The target was an ASCH domain-containing protein from Chryseobacterium, and the sequence used may represent a single domain of it.

Target sequence: MSILTLQIKKEHLDNILSGKKKEEFREIRPNTSKKYIEYFDPGDGEGEDVRPKDYKKIQFFNGYTKDRPEIVIEIKAAEIEYIIDKEGNFVEYEENGQTFLTAQMVYSLGKIISKKNI

The site consisted of β-strands and adjoining loops, with acidic side chains interspersed among hydrophobic ones. The binder was a 63-residue miniprotein.

Starting binder sequence: MSELEILKKINDYFKSKGYQLLSINLPGKLSKNKKFIRVRYLDDDGKEQVADITLKTIKEALQ

Structure prediction before any mutation:
């Protein structure tokens, strides 16, 4: 069973606990992409594609102290979403001479499995 | 059909309603196991909305 471990600000943790926050957004950049996505060959002759890593749960910590608040929550769905500008085009950025689409990982949050120091 | 063509069609549809597309989960090839396309958009009141659009609906709109 794969679990994703993340830090979260108190405000957002409280919104998860109250049920106001249903989705978690994480920016995908080349230096953080291995955390969220994996590459695979779909077998269509057009090279690799991307998909979310198959995490089943998120472990959220608020802070770094011994008694830090913690929750574990189910992931209902994970989607890679790409940002669109006002002209209807994908937003792009350059890094190390390569062009990338601006993307974010969106986790749809499910049931809270456990709470610690809440 | 290319993802740019799909994006253009979806964007034109949303613009026709006075909406502004913000993001889409269509970042390359359409996956055979994907049942819907998720869009985030601003409606005509400026409120952020999320919609799941089936591939059938997209194909019909793209014709």
């Amino acid at each position: 069973m794969s679990i994703l471990t993340l830090q979260i600000k108190k405000e957002h943790l409280d919104n998860i606990l109250s049920g106001k926050k249903k989705e978690e957004f994480r920016e995908i950049r080349p230096n953080t992409s291995k955390k969220y996505i994996e590459y695979f060959d779909p077998g269509d002759g057009e090279g690799e594609d991307v998909r979310p890593k198959d995490y089943k749960k998120i472990q959220f910590f608020n802070g770094y102290t011994k008694d830090r608040p913690e929750i574990v929550i189910e992931i209902k769905a994970a989607e890679i979403e790409y940002i669109i500008d006002k002209e209807g085009n994908f937003v792009e950025y350059e890094e190390n001479g390569q062009t990338f689409l601006t993307a974010q990982m969106v986790y749809s949050l499910g049931k809270i499995i456990s709470k610690k120091n809440i | 059909m290319s993802e740019l063509e799909i994006l253009k069609k979806i964007n034109d549809y949303f613009k026709s309603k006075g909406y502004q597309l913000l993001s889409i989960n269509l970042p390359g090839k359409l996956s055979k196991n994907k049942k819907f396309i998720r869009v985030r958009y601003l409606d005509d009141d400026g409120k952020e909305q999320v919609a799941d659009i089936t591939l059938k609906t997209i194909k019909e709109a793209l014709q």

Initially, the binder's first strand paired through backbone hydrogen bonds with target Tyr82 and Ile84. Its first helix lay against target Ile84 and Phe90, and Arg40, on its second strand, formed salt bridges with target Glu23 and Glu81. Each variant was built from and compared with the best design so far, termed the template. All structures and effects described here were computed, with outcomes judged at the modelled interface, and none was measured.

The first variant combined Ser23→Pro and Pro27→Lys in the binder's first strand. Ser23 had hydrogen-bonded to target Glu81 and rested against Ile83, while Pro27 had no stable contact. Predicted affinity fell sharply, and no reliable binding arrangement emerged. Proline lacks both a hydroxyl and a backbone NH and may have disrupted the strand, although the changes were not separated.

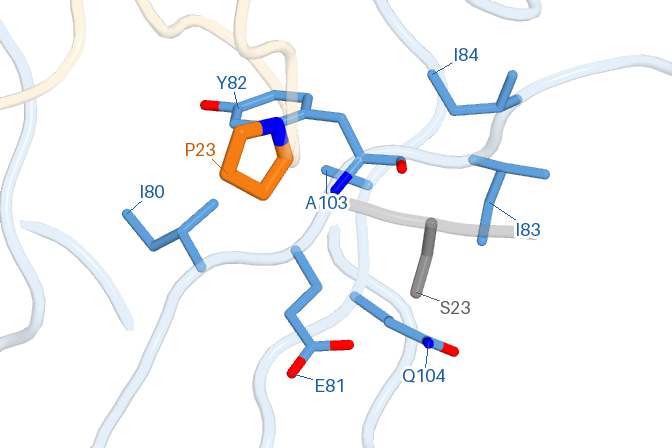
Ser23→Pro near target Glu81 and Ile83, with the variant overlaid on the earlier pose, the old side chain gray, the new one orange and target residues blue. The close-ups each come from a single predicted structure, whose polar contacts are dashed; the description keeps to bonds found in a majority of the models.

Glu3→Asn replaced a helix residue with no lasting contact, and Leu26→Ile a strand residue that grazed target Tyr82 and Phe90. Predicted affinity rose, and this variant became the template. The binder shifted, with Ile26 making a backbone hydrogen bond to target Ile80 and packing against Tyr82, and Asn3 brushing target Asp49 and Val50. A β-branched residue suits a strand, and removing a negative charge near Asp49 may also have contributed.

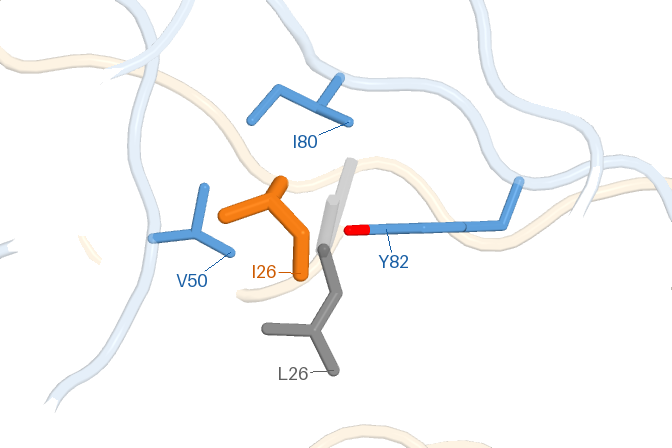
Leu26→Ile beside target Val50, Ile80 and Tyr82, with the old binder overlaid on the new pose.

Ser23→Thr and Asn25→Ser altered the same strand, where Ser23 hydrogen-bonded to target Glu81 and Asn25 to both Glu79 and Glu81. The pair was favored by the calculation and carried forward. Thr23 kept its bond, Ser25 bonded to Glu79, and binder Asn3 gained a backbone hydrogen bond to target Asp49. Compact hydroxyl side chains plausibly suited this acidic surface, but neither change could be credited alone.

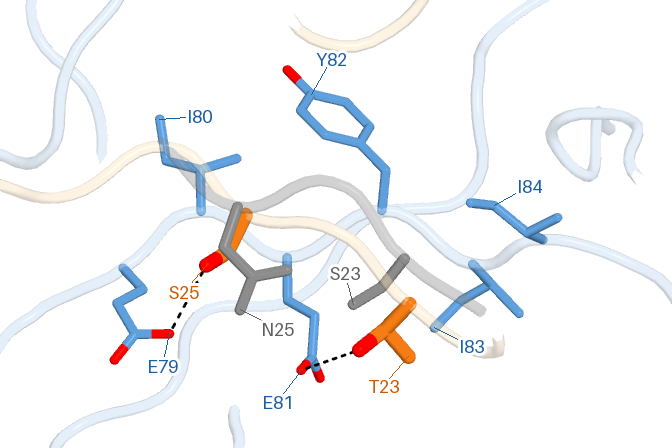
Asn25→Ser and Ser23→Thr opposite target Glu79 and Glu81.

Met1→Arg was paired with Ile24→Trp. The terminal Met1 had lightly touched target Asp44 and Glu46, while Ile24 paired with the backbone of target Tyr82 and packed against Ile84 and Phe90. The variant was predicted to bind much more weakly. Arg1 found no regular partner, and Trp24 kept the isoleucine's contacts, but binder Asn3 lost target Asp49 and binder Leu4 lost target Tyr82. The large ring may have displaced the helix.

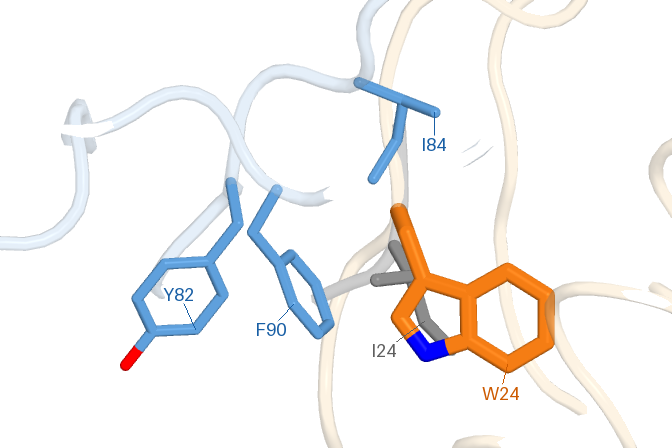
Ile24→Trp among target Tyr82, Ile84 and Phe90.

Ile24→Tyr addressed the same packed position, together with Asn33→Ile at a loop residue free of stable contacts. Predicted affinity was far lower. Tyr24 retained the local contacts and Ile33 gained none, but the binder shifted and lost the same helix contacts as with tryptophan. This repetition suggested too little room for an aromatic ring, although both variants carried a second change.

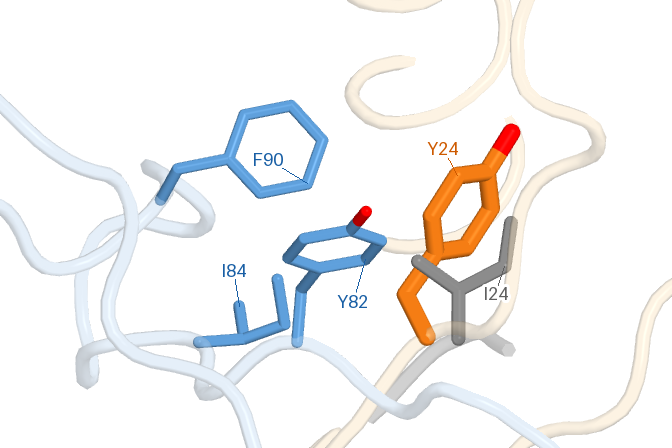
Ile24→Tyr among target Tyr82, Ile84 and Phe90.

Leu21→Phe, just before the first strand, replaced a loop residue that lay against target Ile84. The change was expected to help and entered the template. Phe21 only skimmed target Ile84 and Asp85, while binder Gln20 gained a hydrogen bond to the backbone of target Gly88. Any benefit may therefore have come indirectly, from repositioning the loop.

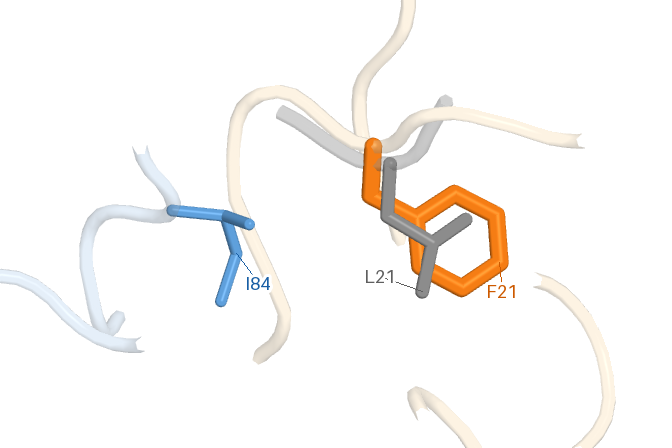
Leu21→Phe next to target Ile84.

Ser25→Thr added a methyl group to the strand residue that hydrogen-bonded to target Glu79 and contacted Glu81. It was disfavored by the calculation. Thr25 packed against target Glu79, Ile80 and Glu81 without that hydrogen bond, and binder Gln20 lost its bond to target Gly88. The extra packing, and a new salt bridge from binder Arg38 to target Glu23, apparently did not compensate.

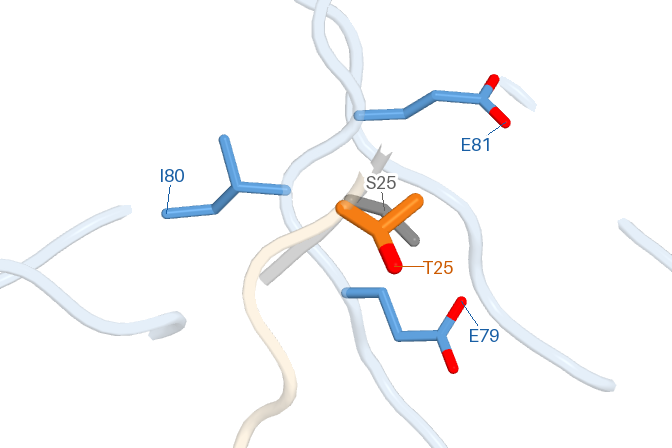
Ser25→Thr against target Glu79, Ile80 and Glu81.

Lys29→Arg concerned a loop residue pressed against the similarly charged target Arg51. Predicted affinity was essentially unchanged, and the template was kept. Arg29 formed a salt bridge with target Glu38 and touched Asp54, but remained beside Arg51, so continued repulsion may have limited any gain.

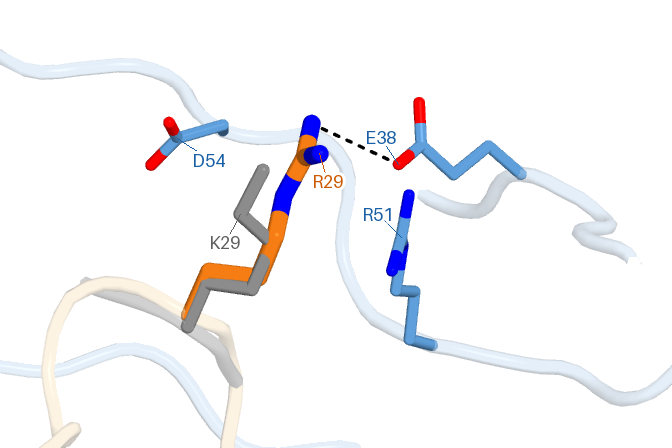
Lys29→Arg near target Glu38, Arg51 and Asp54.

Ser2→Tyr and Lys34→Val both lay in loops, where Ser2 grazed target Asp49 and Lys34 had no persistent contact. Together they were expected to hurt considerably. Tyr2 made a backbone hydrogen bond to Asp49, Val34 remained unengaged, and binder Arg38 no longer packed against target Glu79. These small differences did not explain so large a decline.

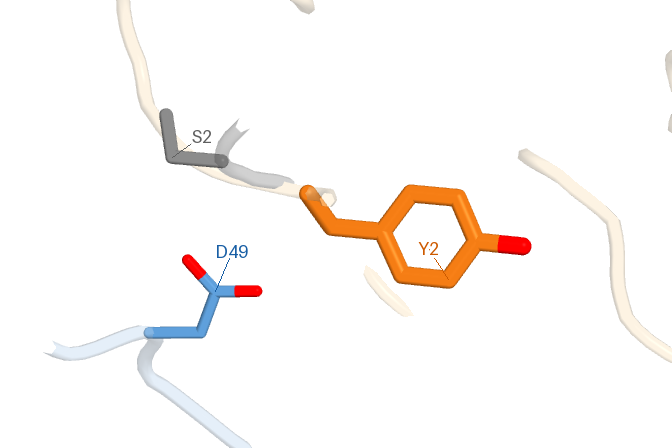
Ser2→Tyr beside target Asp49.

Asn3→Gln and Thr23→Val came next. Asn3 had hydrogen-bonded with target Asp49 and the backbone of Val50, and Thr23 with target Glu81. The variant was predicted to bind more weakly. Gln3 kept the bond to Val50 but not to Asp49, and Val23 packed against target Glu81 and Ile83 with no hydroxyl to offer. Either lost bond could have contributed.

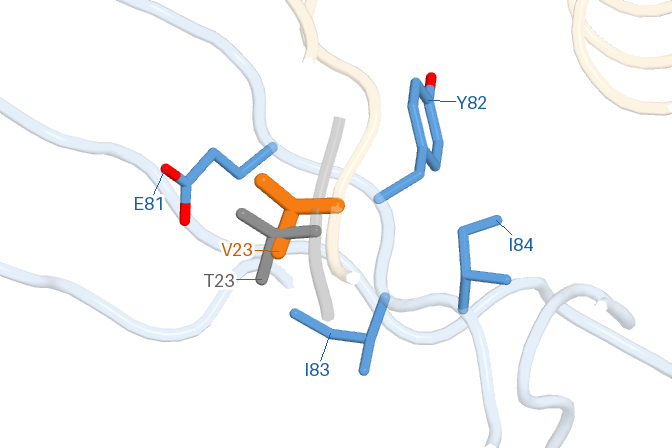
Thr23→Val opposite target Glu81 and Ile83.

Lys32→Asp reversed the charge of a loop residue that had no regular target partner. The calculation was indifferent, and the change was not adopted. Asp32 was equally unengaged, presumably too distant for its charge to matter.

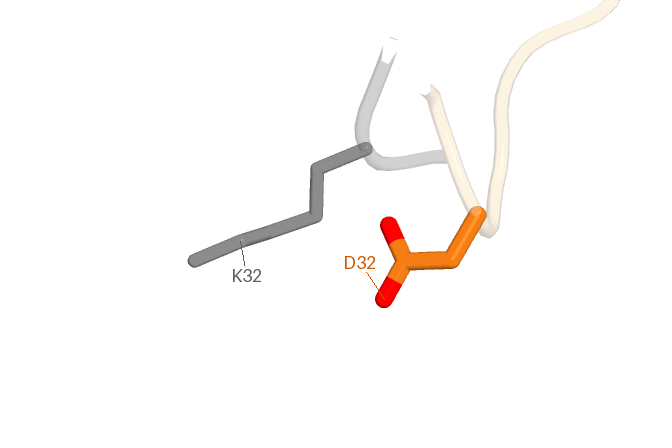
Lys32→Asp, with no target residue close enough to be drawn.

Leu30→Val shortened a loop side chain that rested on target Ile75. Predicted affinity was higher, making this the template. Val30 packed against target Ile75, Ala77 and Ala78 and made a backbone hydrogen bond to Asp54, while binder Ser31 contacted target Ala77 and bonded to the Ala78 backbone. The smaller side chain probably let the loop settle closer to this hydrophobic patch.

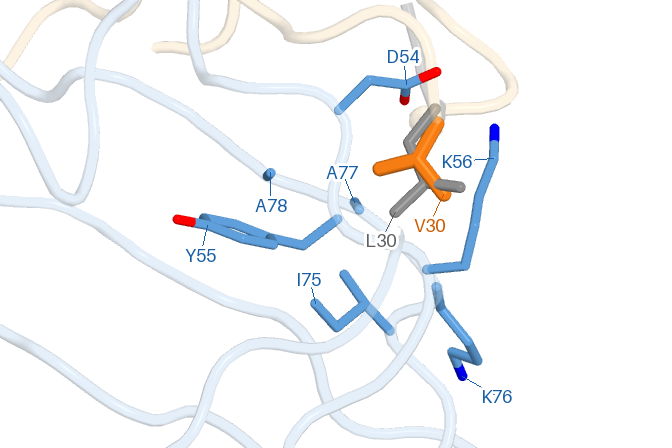
Leu30→Val near target Asp54, Ile75, Ala77 and Ala78.

Ser2→Lys, at the residue brushing target Asp49, accompanied Ile24→Pro, at the residue paired with target Tyr82 and packed against Ile84 and Phe90. Predicted affinity fell steeply. The binder adopted a different pose, with Pro24 against target Ala103 and Lys2 lacking a stable contact. Proline cannot donate a backbone hydrogen bond, making broken strand pairing the likeliest cause.

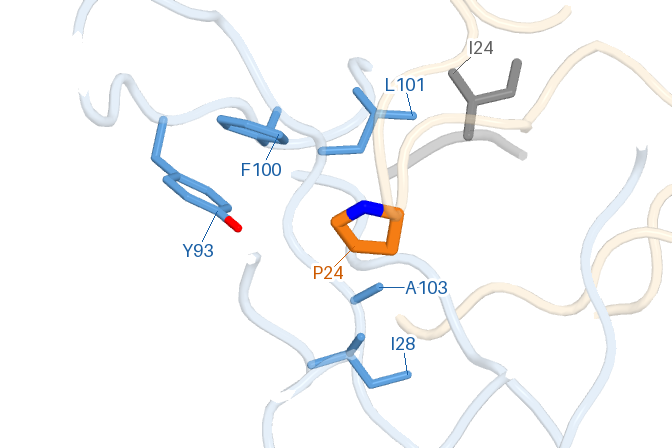
Ile24→Pro near target Phe100, Leu101 and Ala103, with the old binder overlaid on the new pose.

Lys29→Arg returned, now with Phe36→Tyr. Lys29 lay against target Arg51 and Asp54, while Phe36, also in a loop, had no consistent contact. Predicted affinity was lower. Arg29 formed a salt bridge with Asp54 but approached the positive target Lys56, and Tyr36 grazed target Ala77 and Glu79. Binder Val30 lost its hold on target Asp54, Ile75 and Ala77. Since arginine alone had been neutral in an earlier template, either Tyr36 or the resettled loop may have been responsible.

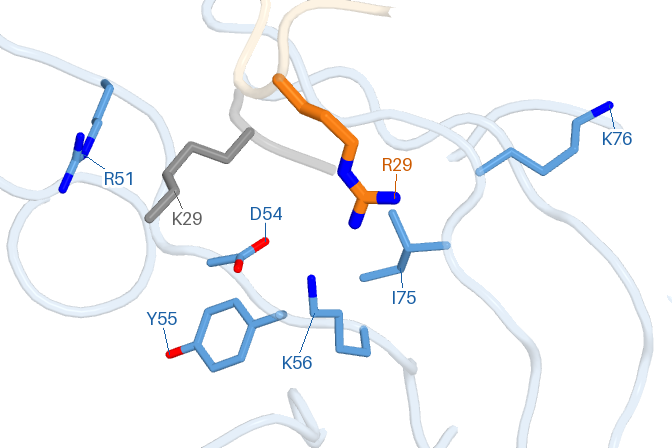
Lys29→Arg near target Arg51, Asp54 and Lys56.

Leu22→Val and Arg40→Gln involved both binder strands. Leu22 had paired with the backbone of target Ile84, and Arg40 had formed salt bridges with target Glu23 and Glu81. The calculation strongly disfavored the combination. Val22 only brushed Ile84, and the neutral Gln40 made only faint contact with Glu81. Loss of strand pairing and loss of charge attraction were both plausible causes.

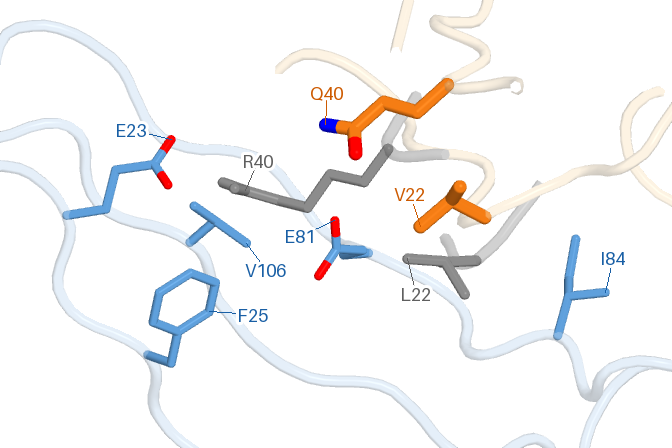
Leu22→Val and Arg40→Gln near target Glu23, Glu81 and Ile84.

Lys34→Tyr replaced a loop residue that still had no stable contact. It was expected to hurt. Tyr34 gained no partner, but binder Val30 lost its contacts with target Asp54, Ile75 and Ala78. Lys34 may have supported the loop's placement indirectly, consistent with the earlier variant containing Val34.

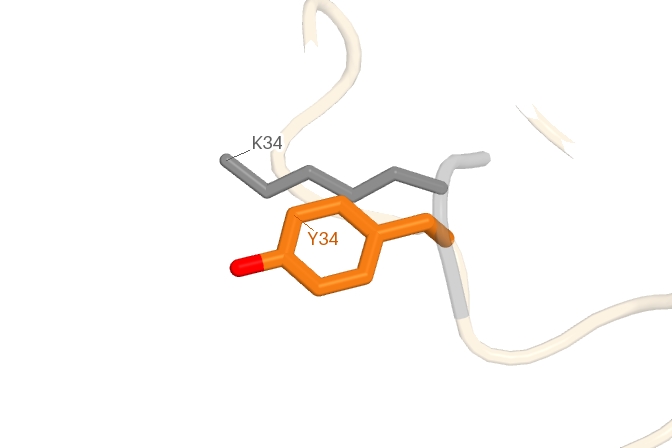
Lys34→Tyr, with no target residue close enough to be drawn.

Leu55→Lys altered a residue of the second helix that did not engage the target. Predicted affinity held level, and the template stood. Lys55 likewise found no partner, as might be expected away from the interface.

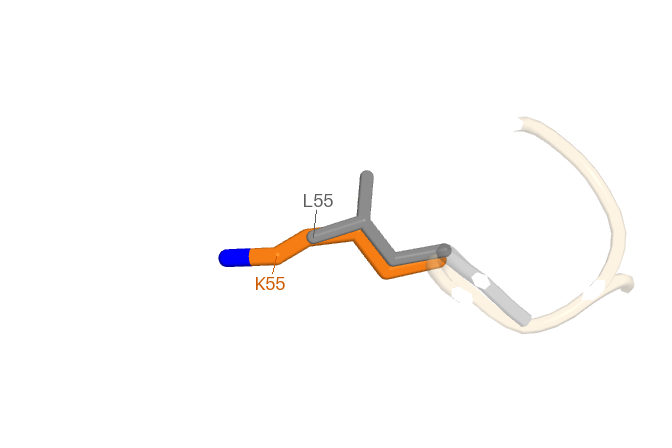
Leu55→Lys, with no target residue close enough to be drawn.

Ile24→Val trimmed the strand residue that packed against target Ile84 and Phe90. The calculation showed no clear preference, and isoleucine was retained. Val24 lost the Ile84 contact but kept Phe90 and the backbone pairing with target Tyr82, suggesting that a compact β-branched residue sufficed.

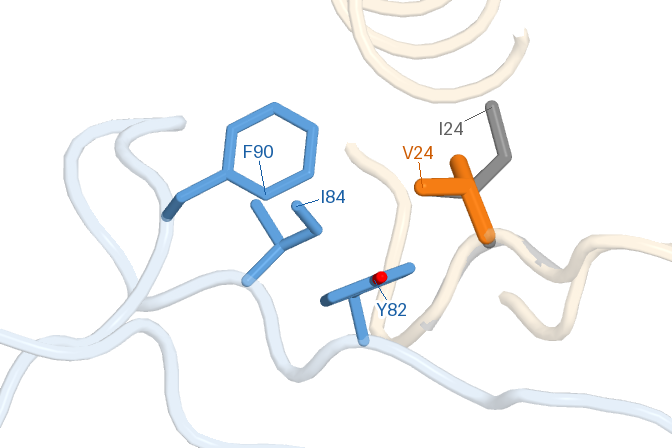
Ile24→Val among target Tyr82, Ile84 and Phe90.

The best design was thus the template completed by Leu30→Val, which also carried Glu3→Asn, Leu21→Phe, Ser23→Thr, Asn25→Ser and Leu26→Ile. Its interface was modelled with confidence, and its predicted affinity was much higher than that of the starting binder.

Final binder sequence: MSNLEILKKINDYFKSKGYQFLTISIPGKVSKNKKFIRVRYLDDDGKEQVADITLKTIKEALQ

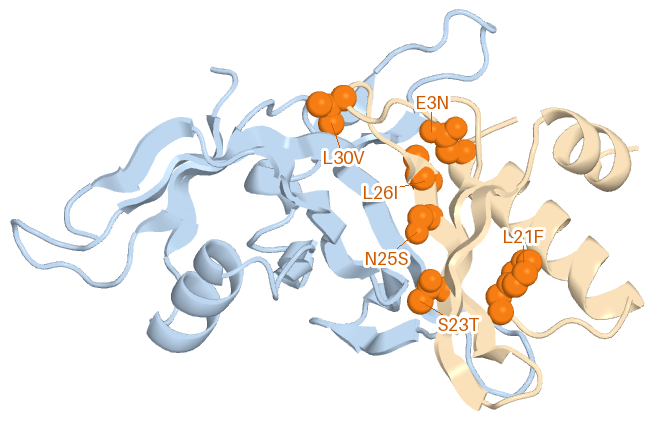
The final complex, with the target pale blue, the binder pale orange and side chains differing from the start as orange spheres.

Overall, the predictions favored a binder that extended the target's sheet, with Leu22, Ile24, Ile26 and Gly28 pairing with the backbones of target Ile84, Tyr82, Ile80 and Ala78. Along this strand they favored compact, β-branched hydrophobic residues at positions 24 and 26, and small hydroxyl residues, Thr23 and Ser25, facing target Glu81 and Glu79. Binder Arg38 and Arg40 supplied positive charge to the target's glutamates. The first helix covered target Tyr82, Phe90 and Leu101, with the neutral, polar Asn3 reaching target Asp49 and Val50. In the flanking loops, phenylalanine was preferred at position 21, and the small Val30 against target Ile75, Ala77 and Ala78.

Binder positions 32 and 55 tolerated changes of charge. The predictions argued against threonine at position 25 and against replacing Lys34. On the evidence of paired changes, they also disfavored proline in the pairing strand, aromatic rings at position 24, and the loss of the hydroxyl at position 23 or the positive charge at position 40.